# Reading the interface between a minibinder and a cupin

Our target was a cupin type-2 domain-containing protein from the TACK group of archaea. Its site was a largely hydrophobic stretch of beta strands, with polar residues alongside and two arginines in loops.

The target sequence: MQVSKGPDPATVASNVYTLLMENDRVRVFDVHFKPGATAKMHWHPDHLGYVLKGGKLELTMKDGTINKLEVSTGKTFFLESQTHEAVNTGKTDVHLIVTELKR

The starting binder, 88 residues long: MKKMKEVTLEFLGVDEPIVYEAENEKALELAKSIVASYNKIFKKSKAKKKKLAKLAYPLAHQGIMLADMGELSKEEIAELAEELVKKQ

Co-folded model of the target and the binder:
């Protein structure tokens, strides 16, 4: 079972992350950013996302690097493990389903 | 330049099919199998189709990707859907 390597989004970013289900292989989250909402610095293992409602996110990585992203409704993506803060910099809700992999 | 192949798969009896592109037939057949499994599982749910689709579509798309990556088996992906339906 994979050990957490940083702050748990279910705890530190519960305003954005809601745990929907967890088993021995994954955790699945409802991820909902209202305009201006911030998910405080949190750690993910390797994870997938599906974009229910797209928009503009700004990620601040642990090392301070800022990534400005535009996420598109209907897209599925994979990202390797990382620690970041995320802010909805747009004027509309951003909504995703995120699945973390227990490797 | 690699040529992608495409399938369009009926899902949940609604007007929004799943469109999936892949380079090879094995990946397309895997996608068909996963979507067929998910249709069966979510057909049993008593949740409204609109609410169900908000979970079913992400899980189907992610499930196809997980299977294509070799991360989870078709059986494990079906289990995810069953567990989420149960929690609704």
């Amino acid at each position: 079972m994979q050990v957490s390597k940083g702050p748990d989004p279910a705890t530190v970013a519960s305003n954005v992350y809601t745990l929907l289900m967890e088993n021995d292989r994954v955790r699945v989250f409802d991820v909902h950013f209202k305009p201006g909402a911030t998910a405080k610095m949190h750690w993910h293992p390797d994870h997938l996302g599906y974009v229910l409602k797209g928009g503009k996110l700004e990620l601040t990585m642990k090392d301070g690097t800022i990534n400005k992203l535009e996420v598109s409704t209907g897209k599925t993506f994979f990202l390797e493990s990382q620690t970041h803060e995320a802010v909805n910099t747009g004027k509309t809700d951003v909504h995703l389903i995120v699945t973390e992999l227990k490797r | 330049m690699k040529k992608m192949k495409e399938v369009t798969l009926e899902f949940l009896g609604v007007d929004e099919p799943i469109v999936y592109e892949a380079e090879n037939e094995k990946a397309l057949e895997l996608a068909k199998s996963i979507v067929a499994s998910y249709n069966k599982i979510f057909k049993k749910s008593k949740a409204k189709k609109k609410k169900l689709a908000k979970l079913a579509y992400p899980l189907a798309h992610q499930g196809i990707m997980l299977a294509d990556m070799g991360e989870l088996s078709k059986e494990e992906i079906a289990e995810l859907a069953e567990e989420l339906v149960k929690k609704q």

All structures and outcomes here were computed by a predictive model, and none was measured.

The binder's helix 2 lay across target Leu48, Tyr50 and their neighbours, the following loop reached target Arg25 and Arg103, and helix 3 ran past target Leu20, Met21 and Asn23. Each mutant was built on the running best, initially the starting design, and compared with it. Substitutions always refer to the binder.

## Helix 2, helix 3 and the loop between them

The first mutant, P58N+M69Q+L72M, underperformed badly in silico. In helix 2, Pro58 had nestled against target Tyr50, Leu52 and Ile97, and Met69 against target Phe78, while the loop's Leu72 had touched target Arg25. The mutant could not be placed reliably, so its contacts were unknown. Polar amides plausibly suited those two hydrophobic patches poorly.

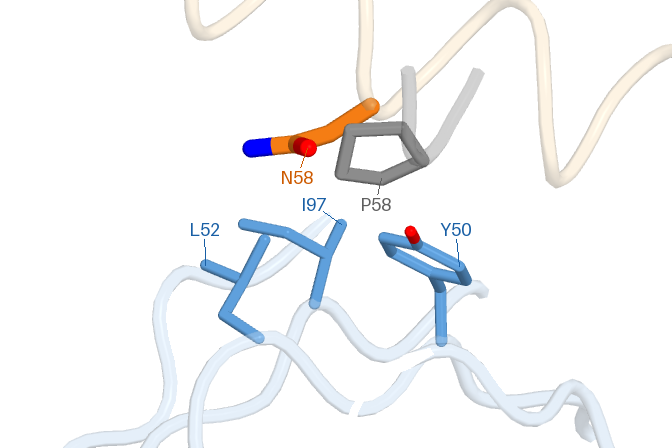
P58N beside target Tyr50, Leu52 and Ile97, with the old side chain gray, the new one orange and target residues blue. Only one of the repeated predictions is pictured each time, with dashes for its possible hydrogen bonds; the description keeps to bonds found in a majority of the models.

E76K+L80A+K87V, all in helix 3, also underperformed by a wide margin. Binder Glu76 had formed a salt bridge with target Arg25, and binder Leu80 and Lys87 had leaned on target Met21. No dependable complex emerged. Lysine may have repelled the arginine, and the shorter side chains may have uncovered the methionine.

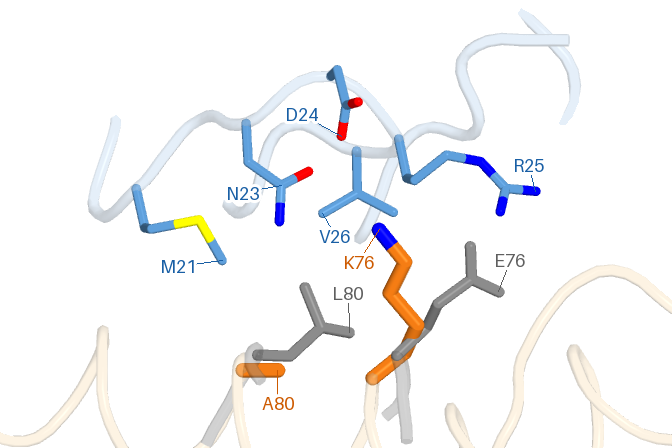
E76K and L80A, laid onto the earlier design's pose, near target Met21, Asn23 and Arg25.

With Q62T+L80N+K87W, the design greatly underperformed, and its placement became uncertain. Gln62 in helix 2 had lain against target Leu48 and Tyr50 while hydrogen bonding to Thr99 and the Ile97 backbone. Threonine was probably too short to do all that, although the two binder residues beside target Met21 changed as well.

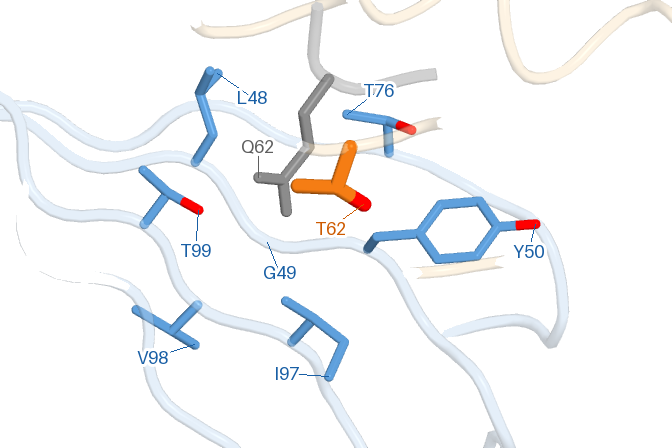
Q62T among target Leu48, Tyr50, Ile97 and Thr99.

Next came P58I+E76Y, which underperformed severely and gave no trustworthy arrangement. Isoleucine kept position 58 hydrophobic, but its branched shape may have fitted poorly where compact proline had met target Tyr50, Leu52 and Ile97. Tyrosine, meanwhile, removed the charge that had paired with target Arg25. Either could have been responsible.

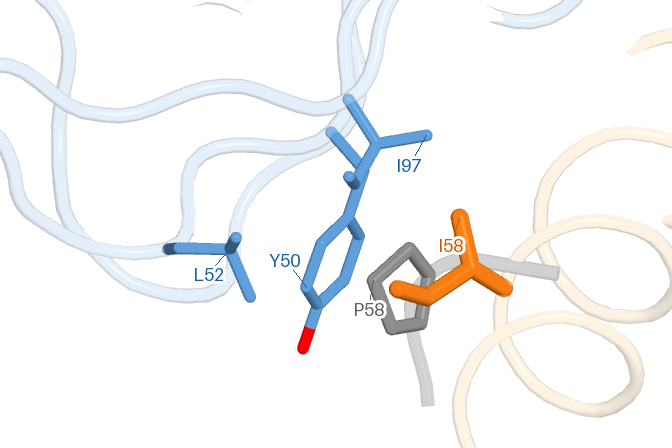
P58I facing target Tyr50, Leu52 and Ile97.

Q62T+L80Y underperformed heavily in silico too. Threonine again replaced the glutamine bonded to target Ile97 and Thr99, and a bulky ring replaced the leucine on target Met21. New contacts could not be read. Two large losses now shared Q62T, which cast suspicion on it without isolating it.

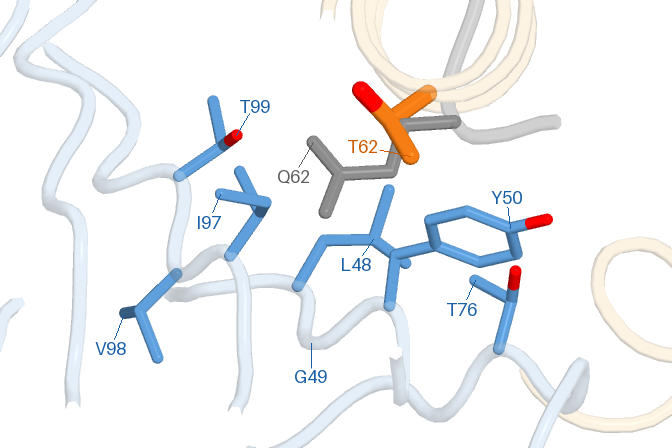
Q62T with target Leu48, Tyr50, Ile97 and Thr99 around it.

I18L+L80M+K87N came out about level with the running best. Binder position 18, in strand 2, had no stable target contact either way. Binder Met80 kept target Met21 and added Val26, while binder Asn87 traded contact with target Met21 for a hydrogen bond to the Leu20 backbone. Binder Leu55 also reached target Ile97. These new contacts brought no net benefit, and the mutant was set aside.

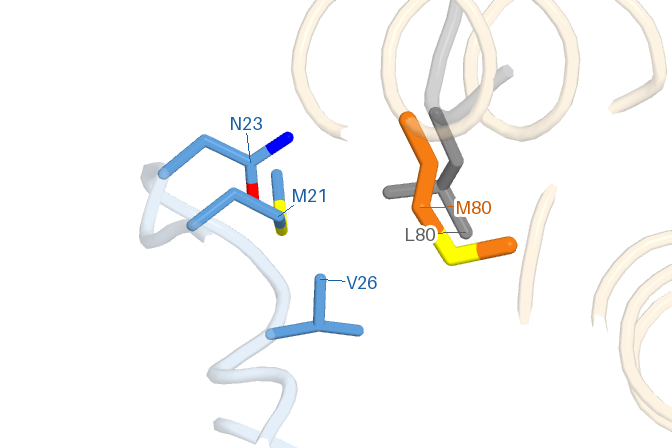
L80M next to target Met21, Asn23 and Val26.

The mutant Q62L+M65H+E71W underperformed sharply, with no credible docking. Leucine could not supply the side-chain hydrogen bonds of binder Gln62. Histidine was more polar than binder Met65, which had covered target Leu48, Thr76 and Phe77. In the loop, Glu71 had touched target Leu101, bonded through its backbone to Arg25 and formed a salt bridge with Arg103, a pairing unavailable to tryptophan. Any of these changes could have mattered.

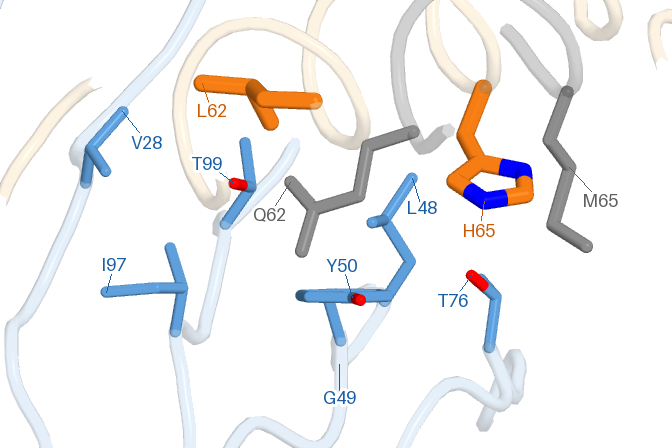
Q62L and M65H near target Leu48, Tyr50, Thr76 and Thr99.

## Around target Tyr50 and Met21

Y57K+L80S outperformed the starting design in silico and became the running best. In helix 2, Tyr57 had made no lasting contact, whereas Lys57 lay against target Tyr50, as lysine's long hydrocarbon stem allows. In helix 3, Ser80 gave up leucine's contact with target Met21 and hydrogen bonded to Asn23, a natural partner for a small hydroxyl group. Binder Lys54 also gained a salt bridge to target Asp30. The credit belonged to the pair, since neither substitution was tested alone.

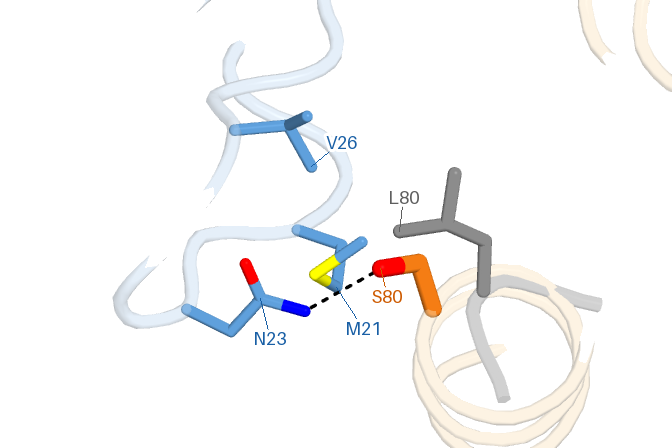
L80S beside target Met21, Asn23 and Val26.

On that background, L12P+A53S+K87N made little difference and was not kept. Binder positions 12, in a loop, and 53, in helix 2, had no regular target partner before or after. Binder Asn87 again exchanged target Met21 for the Leu20 backbone, apparently an even trade.

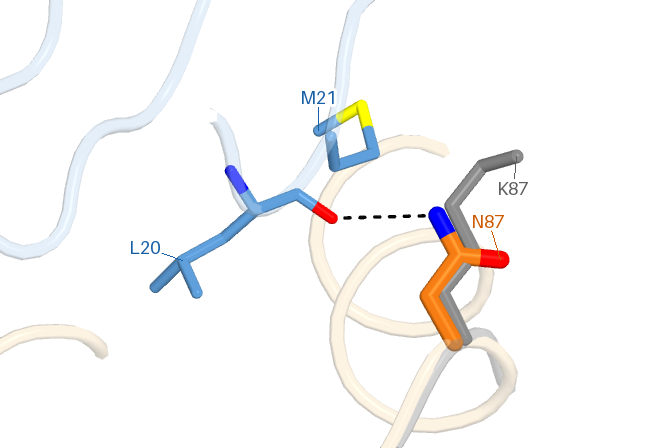
K87N alongside target Leu20 and Met21.

P58E+E83L+K87M underperformed drastically, leaving the binder's position unresolved. Glutamate brought a charge to the spot facing target Tyr50, Leu52 and Ile97, where burial would probably be costly. In helix 3, Glu83 had touched target Met21 and hydrogen bonded to Asn23, a bond leucine could not make. Binder Lys87, another partner of that methionine, changed too, so the cause remained open.

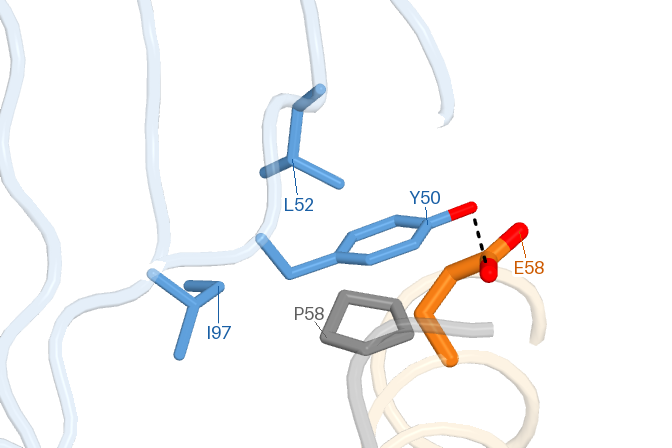
P58E opposite target Tyr50, Leu52 and Ile97.

L12P+S33E+K87N roughly matched the running best, which stayed in place. Neither binder position 12 nor position 33, in helix 1, engaged the target steadily in either form. Binder Asn87 once more bonded to the backbone of target Leu20, and binder His61 picked up target Thr76, without evident gain.

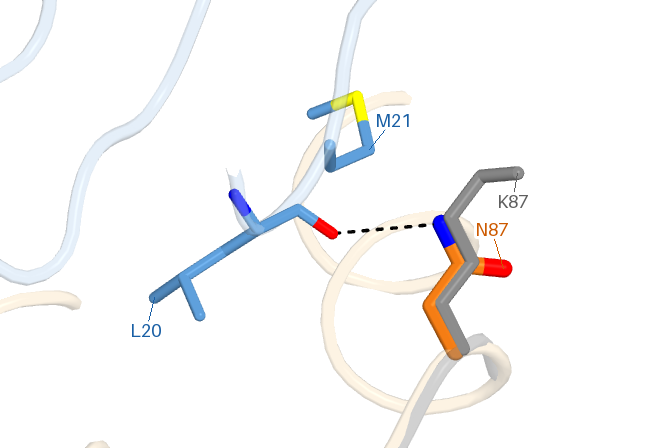
K87N near target Leu20 and Met21.

In helix 2, H61N+M65Y underperformed by a large margin. Binder His61 had rested on target Tyr50, and binder Met65 on target Leu48 and Thr76. With no reliable structure for the mutant, the explanation was tentative: asparagine offered less surface than histidine, and a rigid tyrosine may not have settled where flexible methionine had.

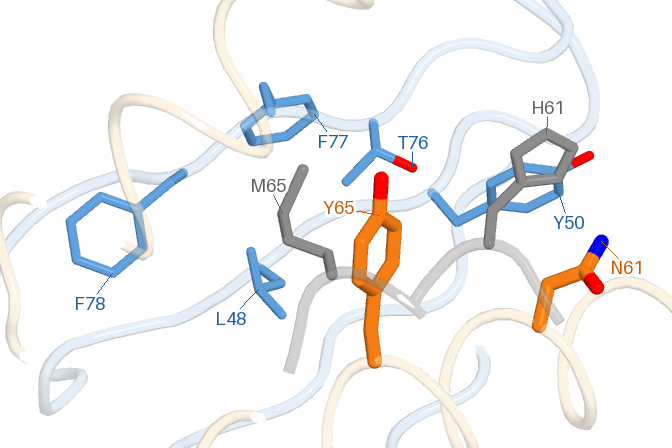
H61N and M65Y by target Leu48, Tyr50, Thr76 and Phe77.

S37D+A53S+K87N outperformed the running best in silico, and all three substitutions were carried forward. Asp37 in helix 1 and Ser53 in helix 2, like their predecessors, made no consistent target contact. Binder Asn87 made its familiar switch from target Met21 to the Leu20 backbone, but that had also happened in mutants that changed little, so the contacts did not explain the gain. Asp37 might have acted through the fold or overall charge, though no mutant isolated it.

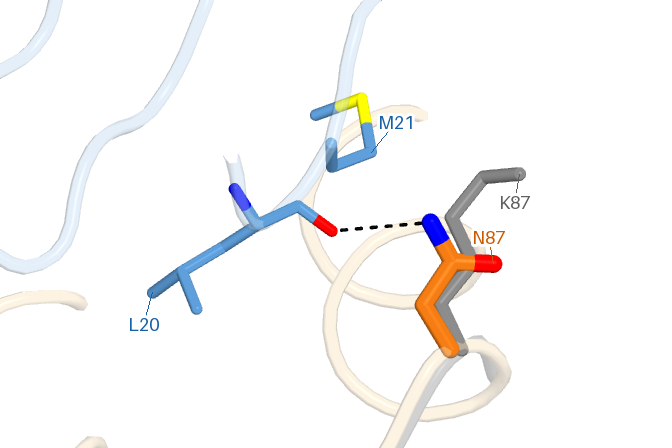
K87N with target Leu20 and Met21.

## The interface rim and the scaffold behind it

I18L+M69L underperformed the new running best. Binder position 18 still had no steady partner, and Leu69 only grazed target Phe78, where methionine had sat snugly. Binder Leu55 gained target Leu20 and Ile97, and binder His61 hydrogen bonded to target Thr76. Against that, binder Lys54 lost its bridge to target Asp30, and binder Leu84 and Asn87 both let go of target Leu20. The pattern suggested a shift across the interface that cost more than it returned.

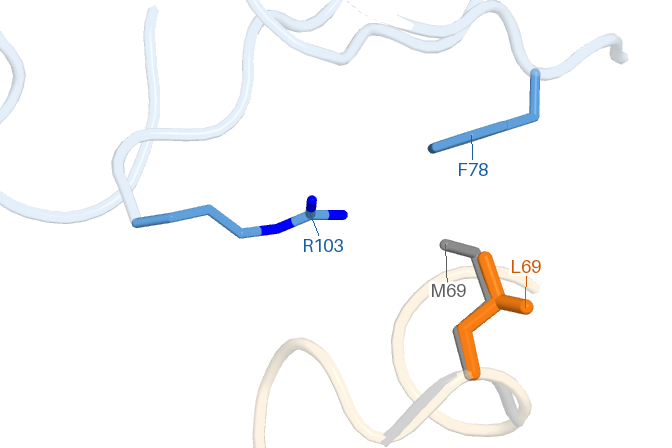
M69L near target Phe78 and Arg103.

K57Y+S80L+N87K restored three starting residues and underperformed in silico. Binder Tyr57 lost target Tyr50, binder Leu80 merely brushed its neighbours instead of bonding to target Asn23, and binder Lys87 returned from target Leu20 to Met21. Binder Met65 regained target Phe77, but binder Lys54 lost target Asp30 and Leu52, and binder Leu84 lost target Leu20. This supported the value of Lys57, Ser80 and Asn87 as a group.

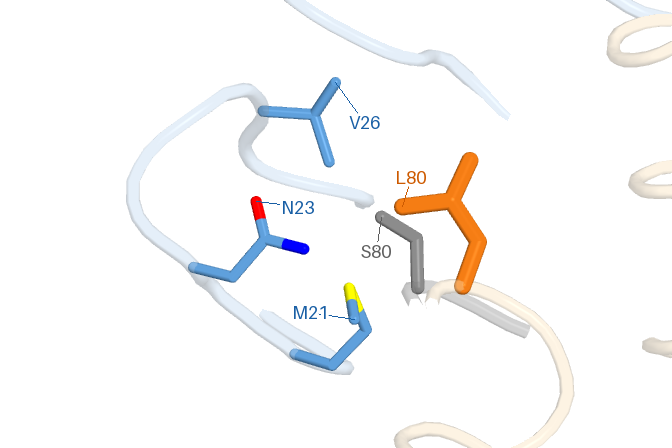
S80L facing target Met21, Asn23 and Val26.

S33E+L52F underperformed steeply. Neither binder position 33 nor the binder's own position 52, in helix 2, held a target contact before or after. Only the bond from binder Asn87 to target Leu20 disappeared, which seemed too little to explain the loss. Because S33E had been tolerated earlier, the larger phenylalanine was the likelier cause, perhaps by crowding the binder's fold.

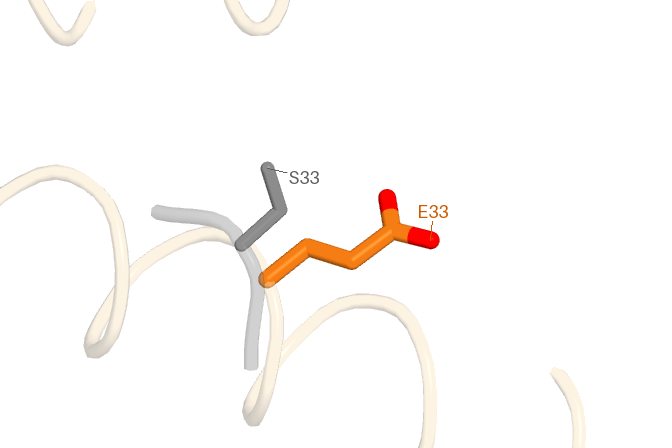
S33E, with no target residue close enough to be drawn.

L52F+M69L likewise underperformed greatly in silico. Binder Phe52 again lacked a stable target contact, while Leu69 this time stayed against target Phe78. Binder Leu55 gained target Leu20 and Ile97, but binder Lys54, Lys57 and Leu84 lost target Leu52, Tyr50 and Val28, respectively. Both mutants carrying L52F had thus fared very poorly, consistent with an indirect effect on how helix 2 sat.

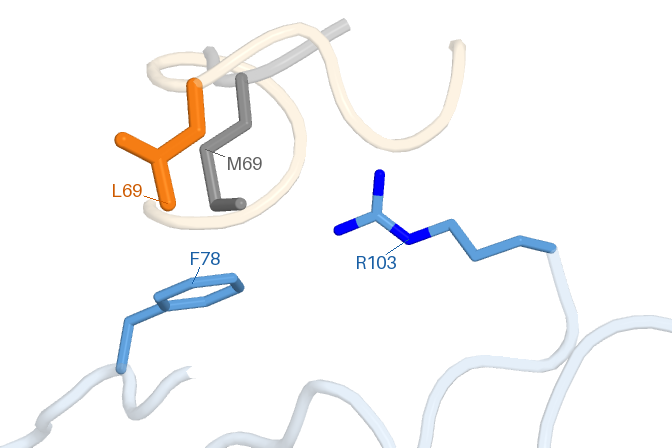
M69L beside target Phe78 and Arg103.

## The interface as a whole

The best design overall carried S37D+A53S+Y57K+L80S+K87N. It outperformed the start in silico, and its interface was predicted with confidence.

Its sequence: MKKMKEVTLEFLGVDEPIVYEAENEKALELAKSIVADYNKIFKKSKAKKKKLSKLAKPLAHQGIMLADMGELSKEEIAESAEELVKNQ

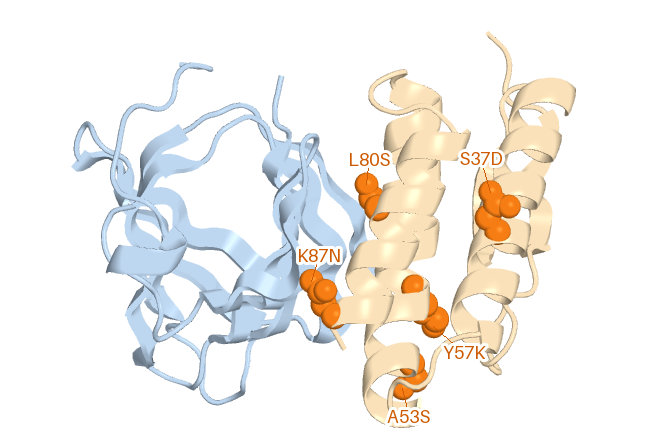
The whole final complex, with the target pale blue, the binder pale orange and side chains that differ from the start as orange spheres.

What did this target want? Along helix 2, the predictions favored a closely fitted, mostly hydrophobic face: compact Pro58, the ring of His61, flexible Met65 and Met69, and the unvaried Leu66. Together these covered target Leu48, Tyr50, Leu52, Thr76, Phe78, Ile97 and Leu101. Among them, binder Gln62 supplied an amide long enough to reach target Thr99 and the Ile97 backbone.

Around that face, the predictions favored matched polar partners: acidic binder Glu71 and Glu76 for target Arg103 and Arg25, and binder Lys54 for target Asp30, with binder Lys57 lying on target Tyr50. In helix 3, Ser80 and Glu83 bonded to target Asn23, Asn87 reached the target Leu20 backbone, and Leu84 provided hydrophobic cover. Positions 80 and 87 accepted more than one kind of side chain.

The predictions disfavored mutants that replaced binder Pro58, Gln62 or Met65, removed the acids facing the target's arginines, or put phenylalanine at binder position 52. Because substitutions always came in groups, those warnings applied most firmly to the combinations tested.